# Minibinder variants against a DUF4123 domain-containing protein

The target was a DUF4123 domain-containing protein from Burkholderiaceae.

Target sequence: MATERFDWIDPYPARTLPRLRQVLDAPLTHGRWYALVDMGFSPTLREALAALNPDGAVIALYEGVYDGDGLLEISPCVTPLPDDAAHRAEVCAGLLRETDGRPMLSVLRAAHGLDALVAHLRGQMEARAADDEAFLVRLADTRCVPTWAGVLTPAQRARFFAGIDAWWLFDRAASLVELDVAPAGSETATGADDGEPYRLDGEQIAALRHASKIDTLLFHVRQRPESFGRLTATPSQAYACVSEAWAKEDVPPSAGARQALDALEAAGWLVPAEVSA

Starting binder: MKTFTDDISIFDLSDLSDEEILDYIDEDYIVVEDEDGEVAVPEYSSLIQIKDNKIYFLYENKLYIFKKED

Co-folded model of the target and the binder:
Amino acid sequence: MATERFDWIDPYPARTLPRLRQVLDAPLTHGRWYALVDMGFSPTLREALAALNPDGAVIALYEGVYDGDGLLEISPCVTPLPDDAAHRAEVCAGLLRETDGRPMLSVLRAAHGLDALVAHLRGQMEARAADDEAFLVRLADTRCVPTWAGVLTPAQRARFFAGIDAWWLFDRAASLVELDVAPAGSETATGADDGEPYRLDGEQIAALRHASKIDTLLFHVRQRPESFGRLTATPSQAYACVSEAWAKEDVPPSAGARQALDALEAAGWLVPAEVSA
Amino acid sequence: MKTFTDDISIFDLSDLSDEEILDYIDEDYIVVEDEDGEVAVPEYSSLIQIKDNKIYFLYENKLYIFKKED
């Protein structure tokens, strides 16, 4: 069976490296740039990073917090980017090659040193619903982080972004975008961080689940062209199509997936799969 | 500090029928059977569920179950 390359986000545009360099090469008055990567989308990226940046540590956020080799293999990881601009460009070129089509690459500027940034992020991974149901937050999945940042209260945002001066990521369209991390110049002093899980209300939980539901649907549709047709839209086009359809329709929850398929078909994004020639 | 025992689930969502996939999307969960009976597990990747000393980690078409230990 021929397997088409699966992309969770759009392919990187040709000028992606120059645009990333514009962000990273801007003069720094303080802090350092780090890459935050979701290793679950590329199990070989850790070895590639060791070759590209042998002096840079790669620290798994789950290490020392959760035990288990399988869980560590899919952990978010943090690595400092080189200070030297030429070496940094080589590392970034390698990161872009290894993460193309995958929602796994963010770059962060932080006043924290590496160990302090890791400790900070480890403190931000757990959340609880009002009924005490517990969750881990996918901090390095670039499809998830914008929604997470968007549902947080001002106090929760101040805690989450404490000591982080910039957070850039590649969205579903593979556009390099910056999250709003600066709550009016106020930082750690205004956001309480007692090390406890975030407390999320039902609306926050529902918003997080809604965005992921679209991504899950599109993943499975792409896996099943013989059943649903071949999805010809880019990841960002398909996501927008379903998102718009679900926003416009007054459809019972039990019919949402079918409505999404109908919207994709009506837009011309689902074509019959070729049967044997 | 939380401690988990490695326990990799073999629940492979690629084995579900097309109807089952559409139903699972609309129901916001899958029902899996583990040692404690049937469990309704949210399949959405943005929140990784911790329930009854287990982590239910959905990654692509596979549901990983890790046991949480103290």

All structures, and every verdict on whether binding rose, fell or held, were computed rather than measured.

## Leu16→Ala / Ile25→Glu / Gln49→Lys

This variant ranked lower than the starting design, which remained the current lead. In the binder's first helix, Ile25 had rested against target Lys213, Thr216, Leu217 and Ala257. Glu25 hydrogen-bonded to the Ala257 backbone but left the other three, plausibly a poor trade in a partly hydrophobic site. Ala16 lost a backbone hydrogen bond to target Arg224, while Lys49 gained a salt bridge to target Glu133.

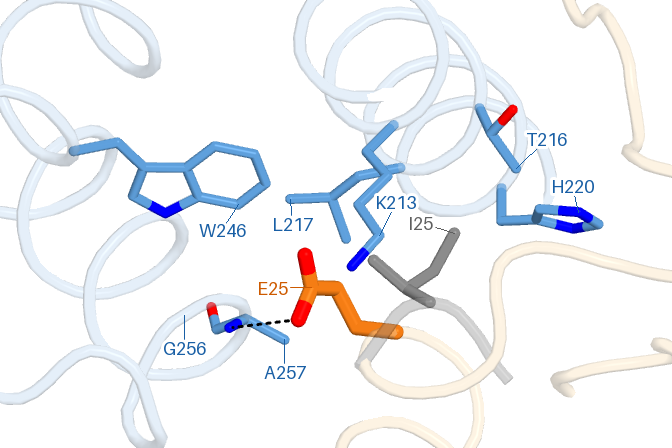
Ile25→Glu near target Lys213, Thr216, Leu217 and Ala257, with the old side chain gray, the new one orange and target residues blue. Only one of the repeated predictions is pictured each time, with dashes for its possible hydrogen bonds; only those that persist from model to model count as bonds in the text.

## Phe4→Met / Ile50→Gln / Leu58→Lys

Predicted binding was essentially unchanged, so the current lead stayed. Like isoleucine, Gln50 paired its backbone with target Ala134 and lay against Phe135 and Leu136. Strand pairing uses main-chain atoms, which may explain the tolerance. Binder Lys58 added a backbone hydrogen bond to target Arg138, and Met4 gave up only marginal contacts.

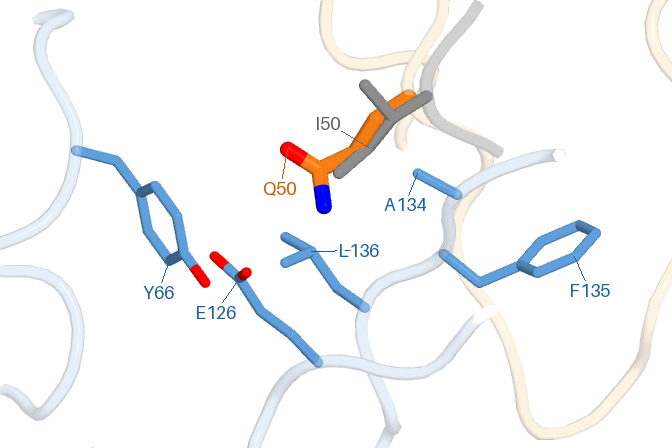
Ile50→Gln beside target Ala134, Phe135 and Leu136.

## Ser17→Val / Ile48→Leu / Glu60→Met

The result was a predicted loss. Binder Leu48 kept isoleucine's contacts with target Leu136 and Arg138, but Met60, in a loop, held only Trp8 of the target's Trp8/Phe219 pair. Near Val17, binder Leu16 and Asp18 lost their hydrogen bond and salt bridge to target Arg224, so a loosened helix start may have contributed.

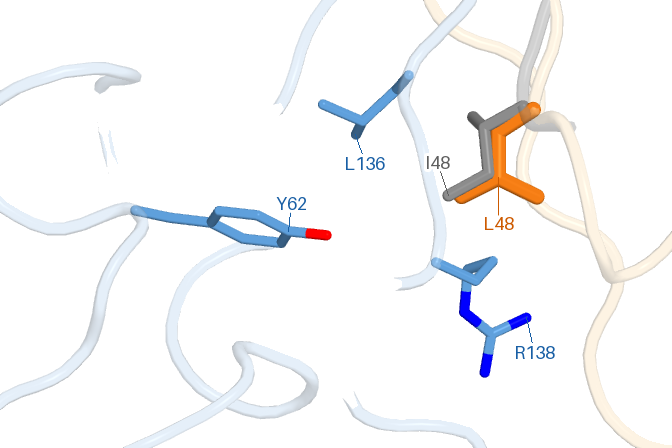
Ile48→Leu with target Tyr62, Leu136 and Arg138.

## Lys2→Glu / Ile50→Leu / Glu60→Gln

These edits left the ranking about level and were not kept. Binder Leu50 reproduced the strand contacts of isoleucine, and Gln60 still reached target Trp8 and Phe219, suggesting that this spot did not require a negative charge. Binder Glu2 merely brushed the target's Val65–Asp67 loop.

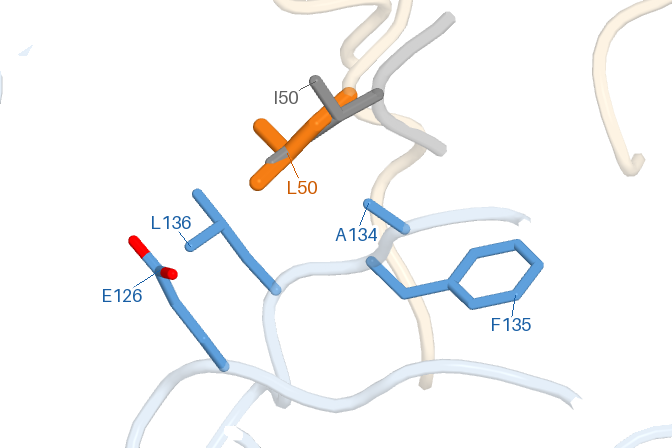
Ile50→Leu alongside target Ala134, Phe135 and Leu136.

## Thr5→Tyr / Ser46→Pro / Gln49→Leu

A large predicted gain made this variant the current lead. Where binder Thr5 had made no lasting contact, Tyr5 lay against target Tyr66 and paired its backbone with Asp67. Pro46, just ahead of the binder's pairing strand, kept its contacts with target Arg138 and Cys144 and traded hydrogen bonds to Ser212 for packing against Leu208 and Ala211. Its ring may have both filled a nonpolar niche and stiffened the loop. Leu49 replaced a hydrogen bond to target Glu133 with simple packing. No edit could be credited alone.

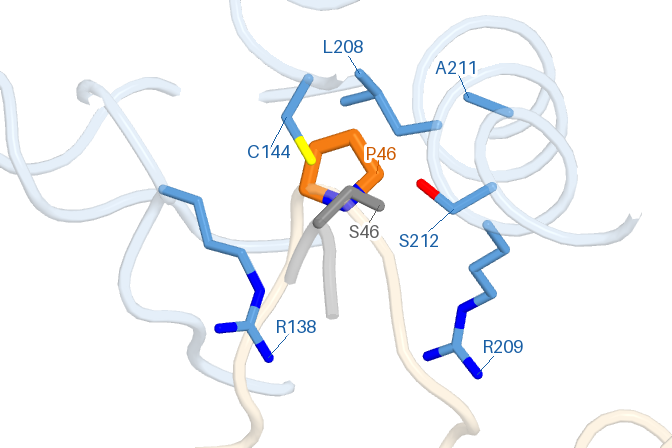
Ser46→Pro among target Arg138, Cys144, Leu208, Ala211 and Ser212.

## Ile25→Trp / Ile48→Met / Leu49→Met

This combination ranked far below the current lead. Binder Trp25 added contacts with target Lys213 and Thr216, and Met48 preserved the strand pairing, so the contacts did not readily explain so large a drop. Met49 did slip away from target Glu133, and binder Pro46 lost target Ala211. The bulky indole may have disturbed how the helix sat.

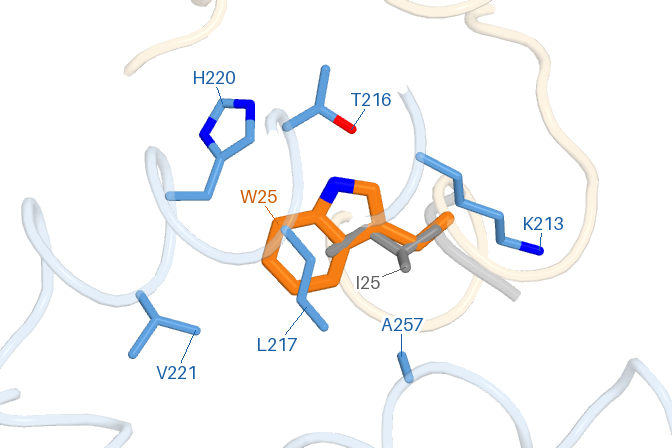
Ile25→Trp near target Lys213, Thr216, Leu217 and Ala257.

## Glu43→Leu / Ile55→Leu / Glu60→Asp

The variant ranked lower. Binder Leu43 still touched target Thr216, while Leu55 moved from target Tyr66 to Leu71 and Leu136. The shorter Asp60 hydrogen-bonded to target Trp8 instead of packing against it. Meanwhile binder Tyr44 left target Arg138 and Asp141 for Thr216 and Phe219, a rearrangement that may have been costly.

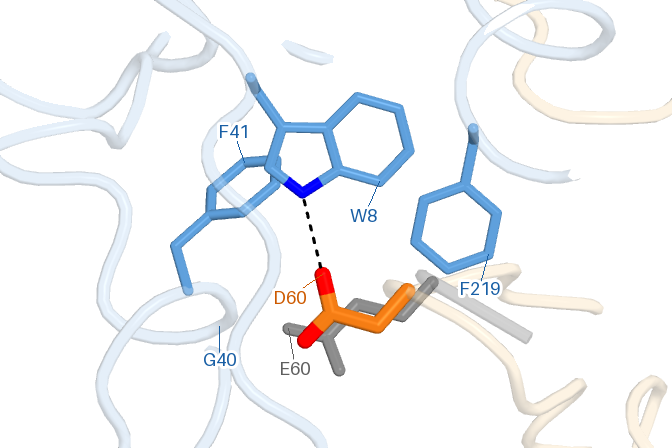
Glu60→Asp with target Trp8 and Phe219.

## Tyr5→Gln / Leu22→Arg / Glu43→Asp

Here the outcome was a predicted loss. Binder Gln5 lost the tyrosine's hold on target Tyr66 and Asp67, consistent with the ring anchoring that strand. Arg22 still met target Phe228 but brought a positive charge to a largely nonpolar patch near Arg258. Asp43 stayed against target Thr216, and the salt bridge from binder Asp18 to target Arg224 disappeared.

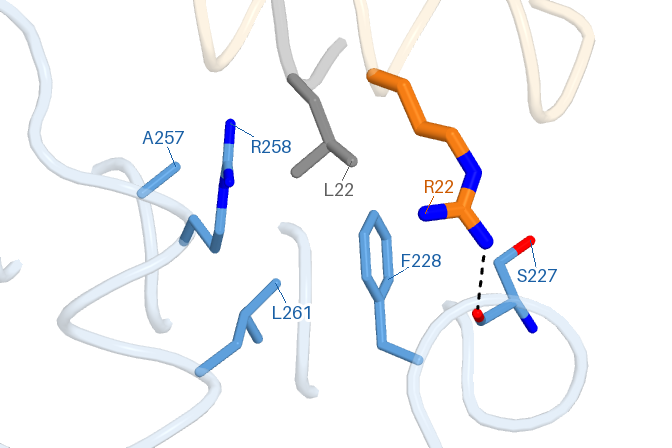
Leu22→Arg near target Phe228, Ala257, Arg258 and Leu261.

## Lys2→Pro / Asp7→Leu / Asp28→Glu

This variant ranked higher and became the current lead. In the loop after the binder's helix, Glu28 kept the salt bridge to target Lys213, lay along that side chain and hydrogen-bonded to His210. The extra methylene probably improved its reach. Binder Leu22 also regained target Ala257 and Leu261. Neither Pro2 nor Leu7 engaged the target, though indirect effects remained possible.

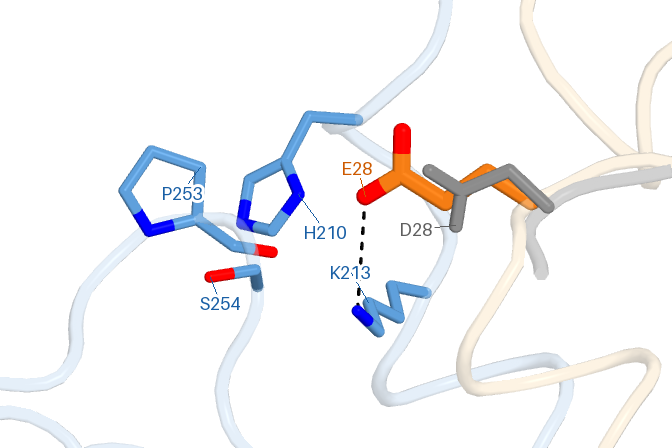
Asp28→Glu beside target His210 and Lys213.

## Ile25→Tyr / Glu28→Val / Pro46→Thr

A large predicted loss followed, and the binder shifted on the target. Tyr25 lost isoleucine's contacts with target Lys213, Leu217 and Ala257, while Val28 could offer no polar partner to His210 or Lys213. Thr46 restored a backbone hydrogen bond to target Ser212 but lost Ala211. The binder's N-terminal segment also lost contacts with target Tyr66 and Asp67.

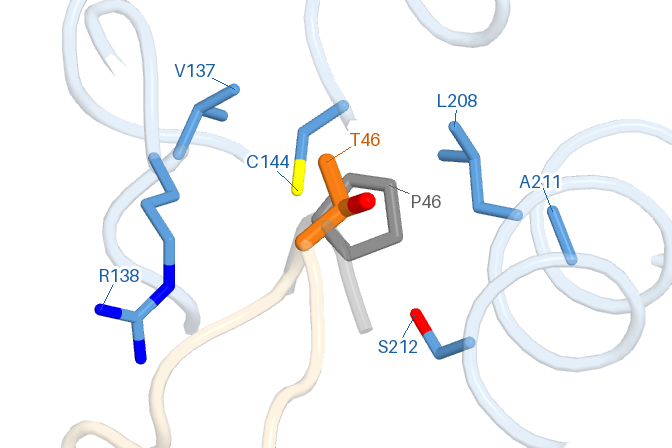
Pro46→Thr with target Arg138, Cys144, Leu208, Ala211 and Ser212.

## Ser14→Asp / Glu43→Ala / Tyr59→Phe

These edits brought a predicted gain and were carried into the current lead. Binder Phe59 stayed against target Gly40 and Phe41 without tyrosine's hydrogen bonds to their backbone, so the ring appeared sufficient. Ala43 shed only glancing contacts, and Asp14 sat loosely near target Arg224, where its charge might have helped. Binder Asp26 gained a backbone hydrogen bond to target Lys213, and binder Pro42 met target Arg209. The contacts singled out no clear cause.

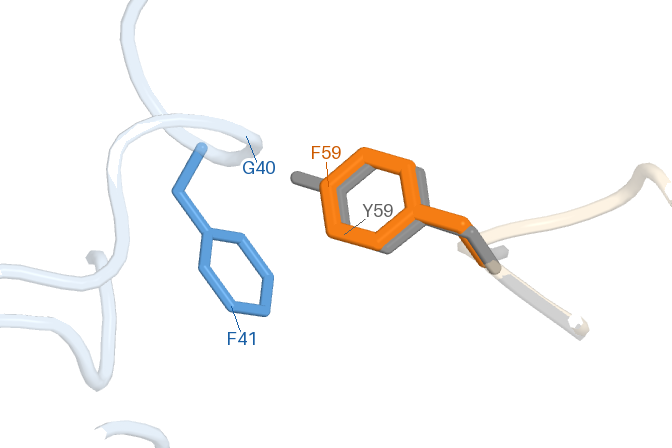
Tyr59→Phe against target Gly40 and Phe41.

## Phe4→Leu / Glu19→Val / Tyr24→Pro

The ranking fell sharply and the binding pose moved. Binder Leu4 lost target Asp67, Val19 gave up a salt bridge to target Arg258, and Pro24 no longer reached target Thr216. Proline lacks the amide hydrogen a helix needs, and distortion could explain why binder Leu13 and Leu16 also lost their hydrogen bonds to target Arg224.

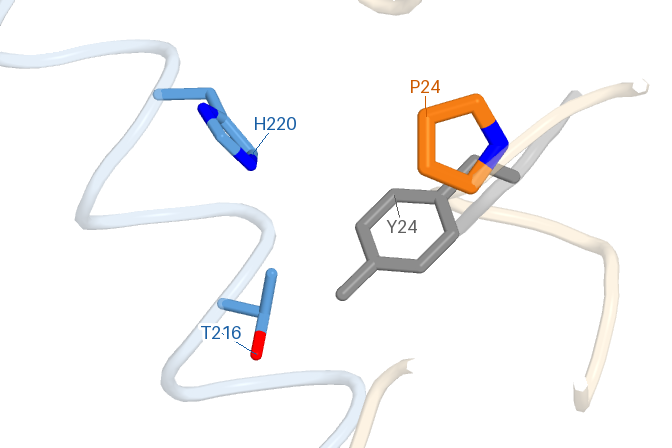
Tyr24→Pro near target Thr216 and His220.

## Tyr24→Arg / Leu47→Met / Leu49→Lys

This set produced a large predicted loss. Binder Arg24 abandoned target Thr216, and residues 16–18 of the binder lost polar links to target Arg224. Met47 kept target Phe135 and Leu208 and added Ile205. Lys49 again formed a salt bridge with target Glu133, and again the variant ranked lower, perhaps because an exposed ion pair adds little.

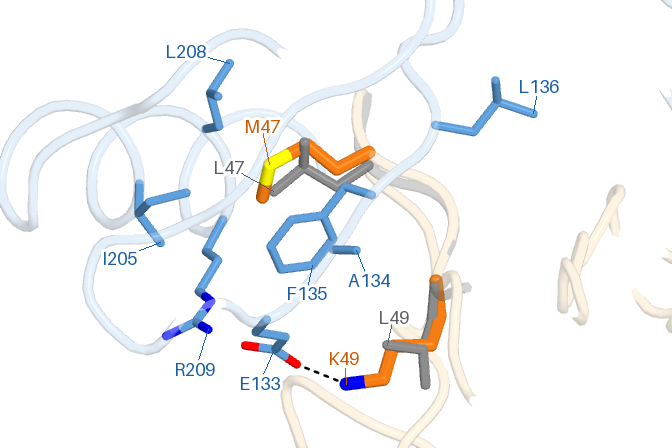
Leu47→Met and Leu49→Lys with target Glu133, Phe135, Ile205 and Leu208.

## Asp14→Asn / Pro42→Lys / Phe66→Tyr

The current lead outranked this variant. Binder Lys42 bridged to target Glu133 but placed its charge close to Arg209. Phe66, on the binder's last strand, had covered target Gly70, Leu71 and Ile74. Tyr66 retained only Leu71, suggesting that a hydroxyl suited this nonpolar surface poorly. Asn14 remained peripheral, and binder Glu28 lost target His210.

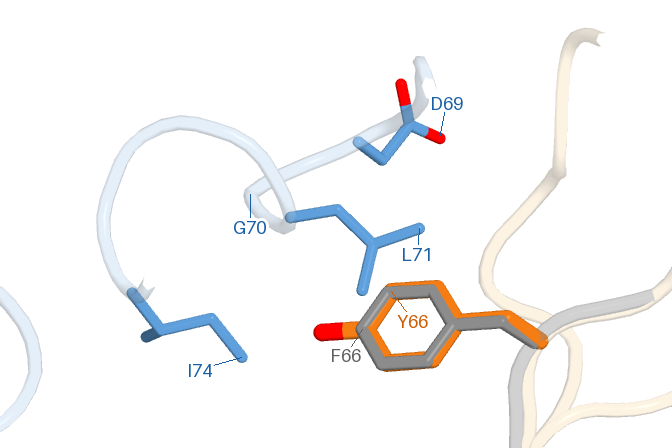
Phe66→Tyr beside target Gly70, Leu71 and Ile74.

## Thr3→Ser / Ile25→Phe / Ser45→Lys

The edits gave a predicted loss. Binder Lys45 exchanged serine's contacts with target Arg138 and Arg209 for Arg143, Cys144 and Ser212, probably incurring repulsion from Arg143. Phe25 still touched target Leu217, but neighbouring binder Asp26 lost hydrogen bonds to target Lys213 and Gly256. Ser3 kept its backbone pairing with target Asp67 and extended it to Val65.

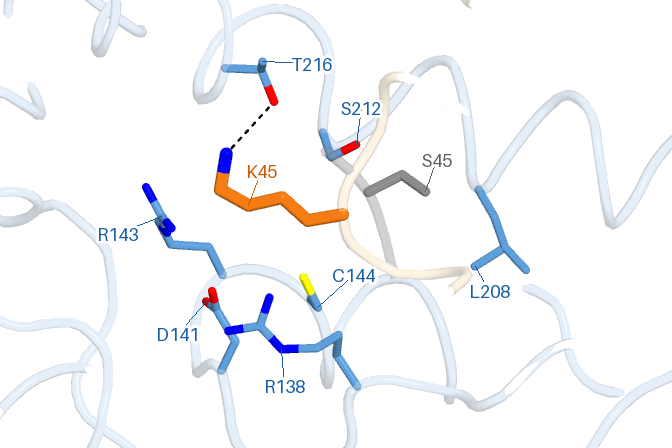
Ser45→Lys among target Arg138, Arg143, Cys144 and Ser212.

## Phe4→Lys / Glu28→Asp / Phe57→Tyr

This variant ranked below the current lead. Binder Asp28 left target His210 and Lys213 for a salt bridge with Arg209, which fitted the idea that glutamate's length mattered. Lys4 only grazed target Asp67 despite its opposite charge. Tyr57 kept target Ile74 and added a hydrogen bond to Arg138, without rescuing the combination.

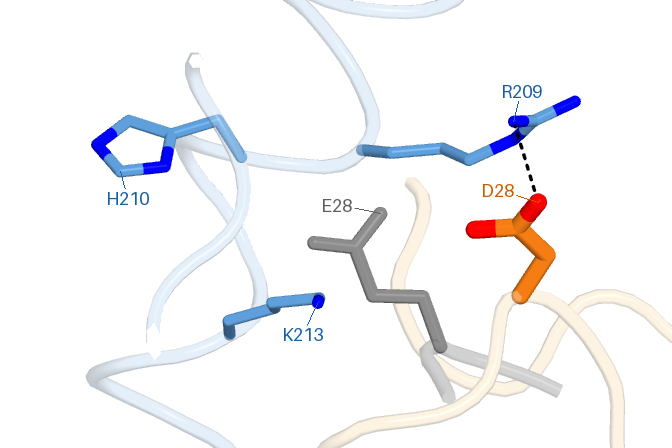
Glu28→Asp near target Arg209, His210 and Lys213.

## The final design and what the target wants

The best design came from Ser14→Asp / Glu43→Ala / Tyr59→Phe, built on Thr5→Tyr / Ser46→Pro / Gln49→Leu and Lys2→Pro / Asp7→Leu / Asp28→Glu. It ranked far higher than the start, with a confidently predicted interface.

Final binder: MPTFYDLISIFDLDDLSDEEILDYIDEEYIVVEDEDGEVAVPAYSPLILIKDNKIYFLFENKLYIFKKED

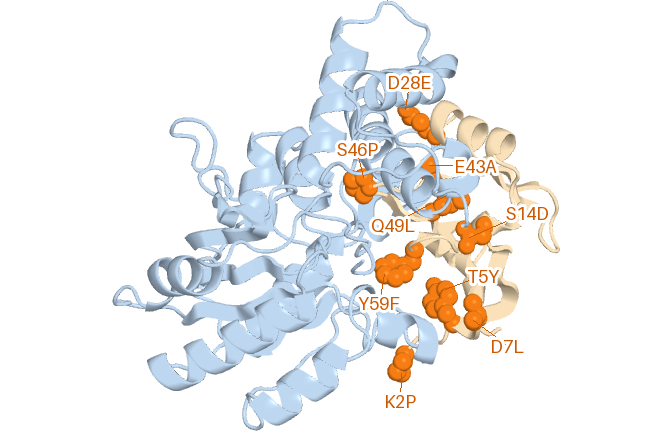
The final complex, with the target pale blue, the binder pale orange and side chains changed from the start as orange spheres.

Since edits always came in groups, individual preferences are inferences. The predictions favor a binder strand paired with target Ala134–Arg138, entered through Pro46 and continued by nonpolar Leu47, Ile48 and Leu49. Binder position 50 tolerated glutamine or leucine. Around that strand, they favor binder Tyr5 at target Tyr66 and Asp67, Phe59 at Gly40 and Phe41, Phe66 at Leu71 and Ile74, and glutamate or glutamine at position 60 beside Trp8 and Phe219.

On the binder's helix, they favor Leu22 against target Phe228, Tyr24 against Thr216 and a compact Ile25 against Leu217. Acidic binder residues flank these, with Asp18 meeting target Arg224, Glu19 meeting Arg258, and Glu28 meeting His210 and Lys213.

The predictions argue against aromatic or charged replacements for binder Ile25, proline within the helix, shorter side chains at position 28, and positive charges near target Arg143, Arg209 or Arg258. They also discourage giving up established packing just to gain a salt bridge or hydrogen bond.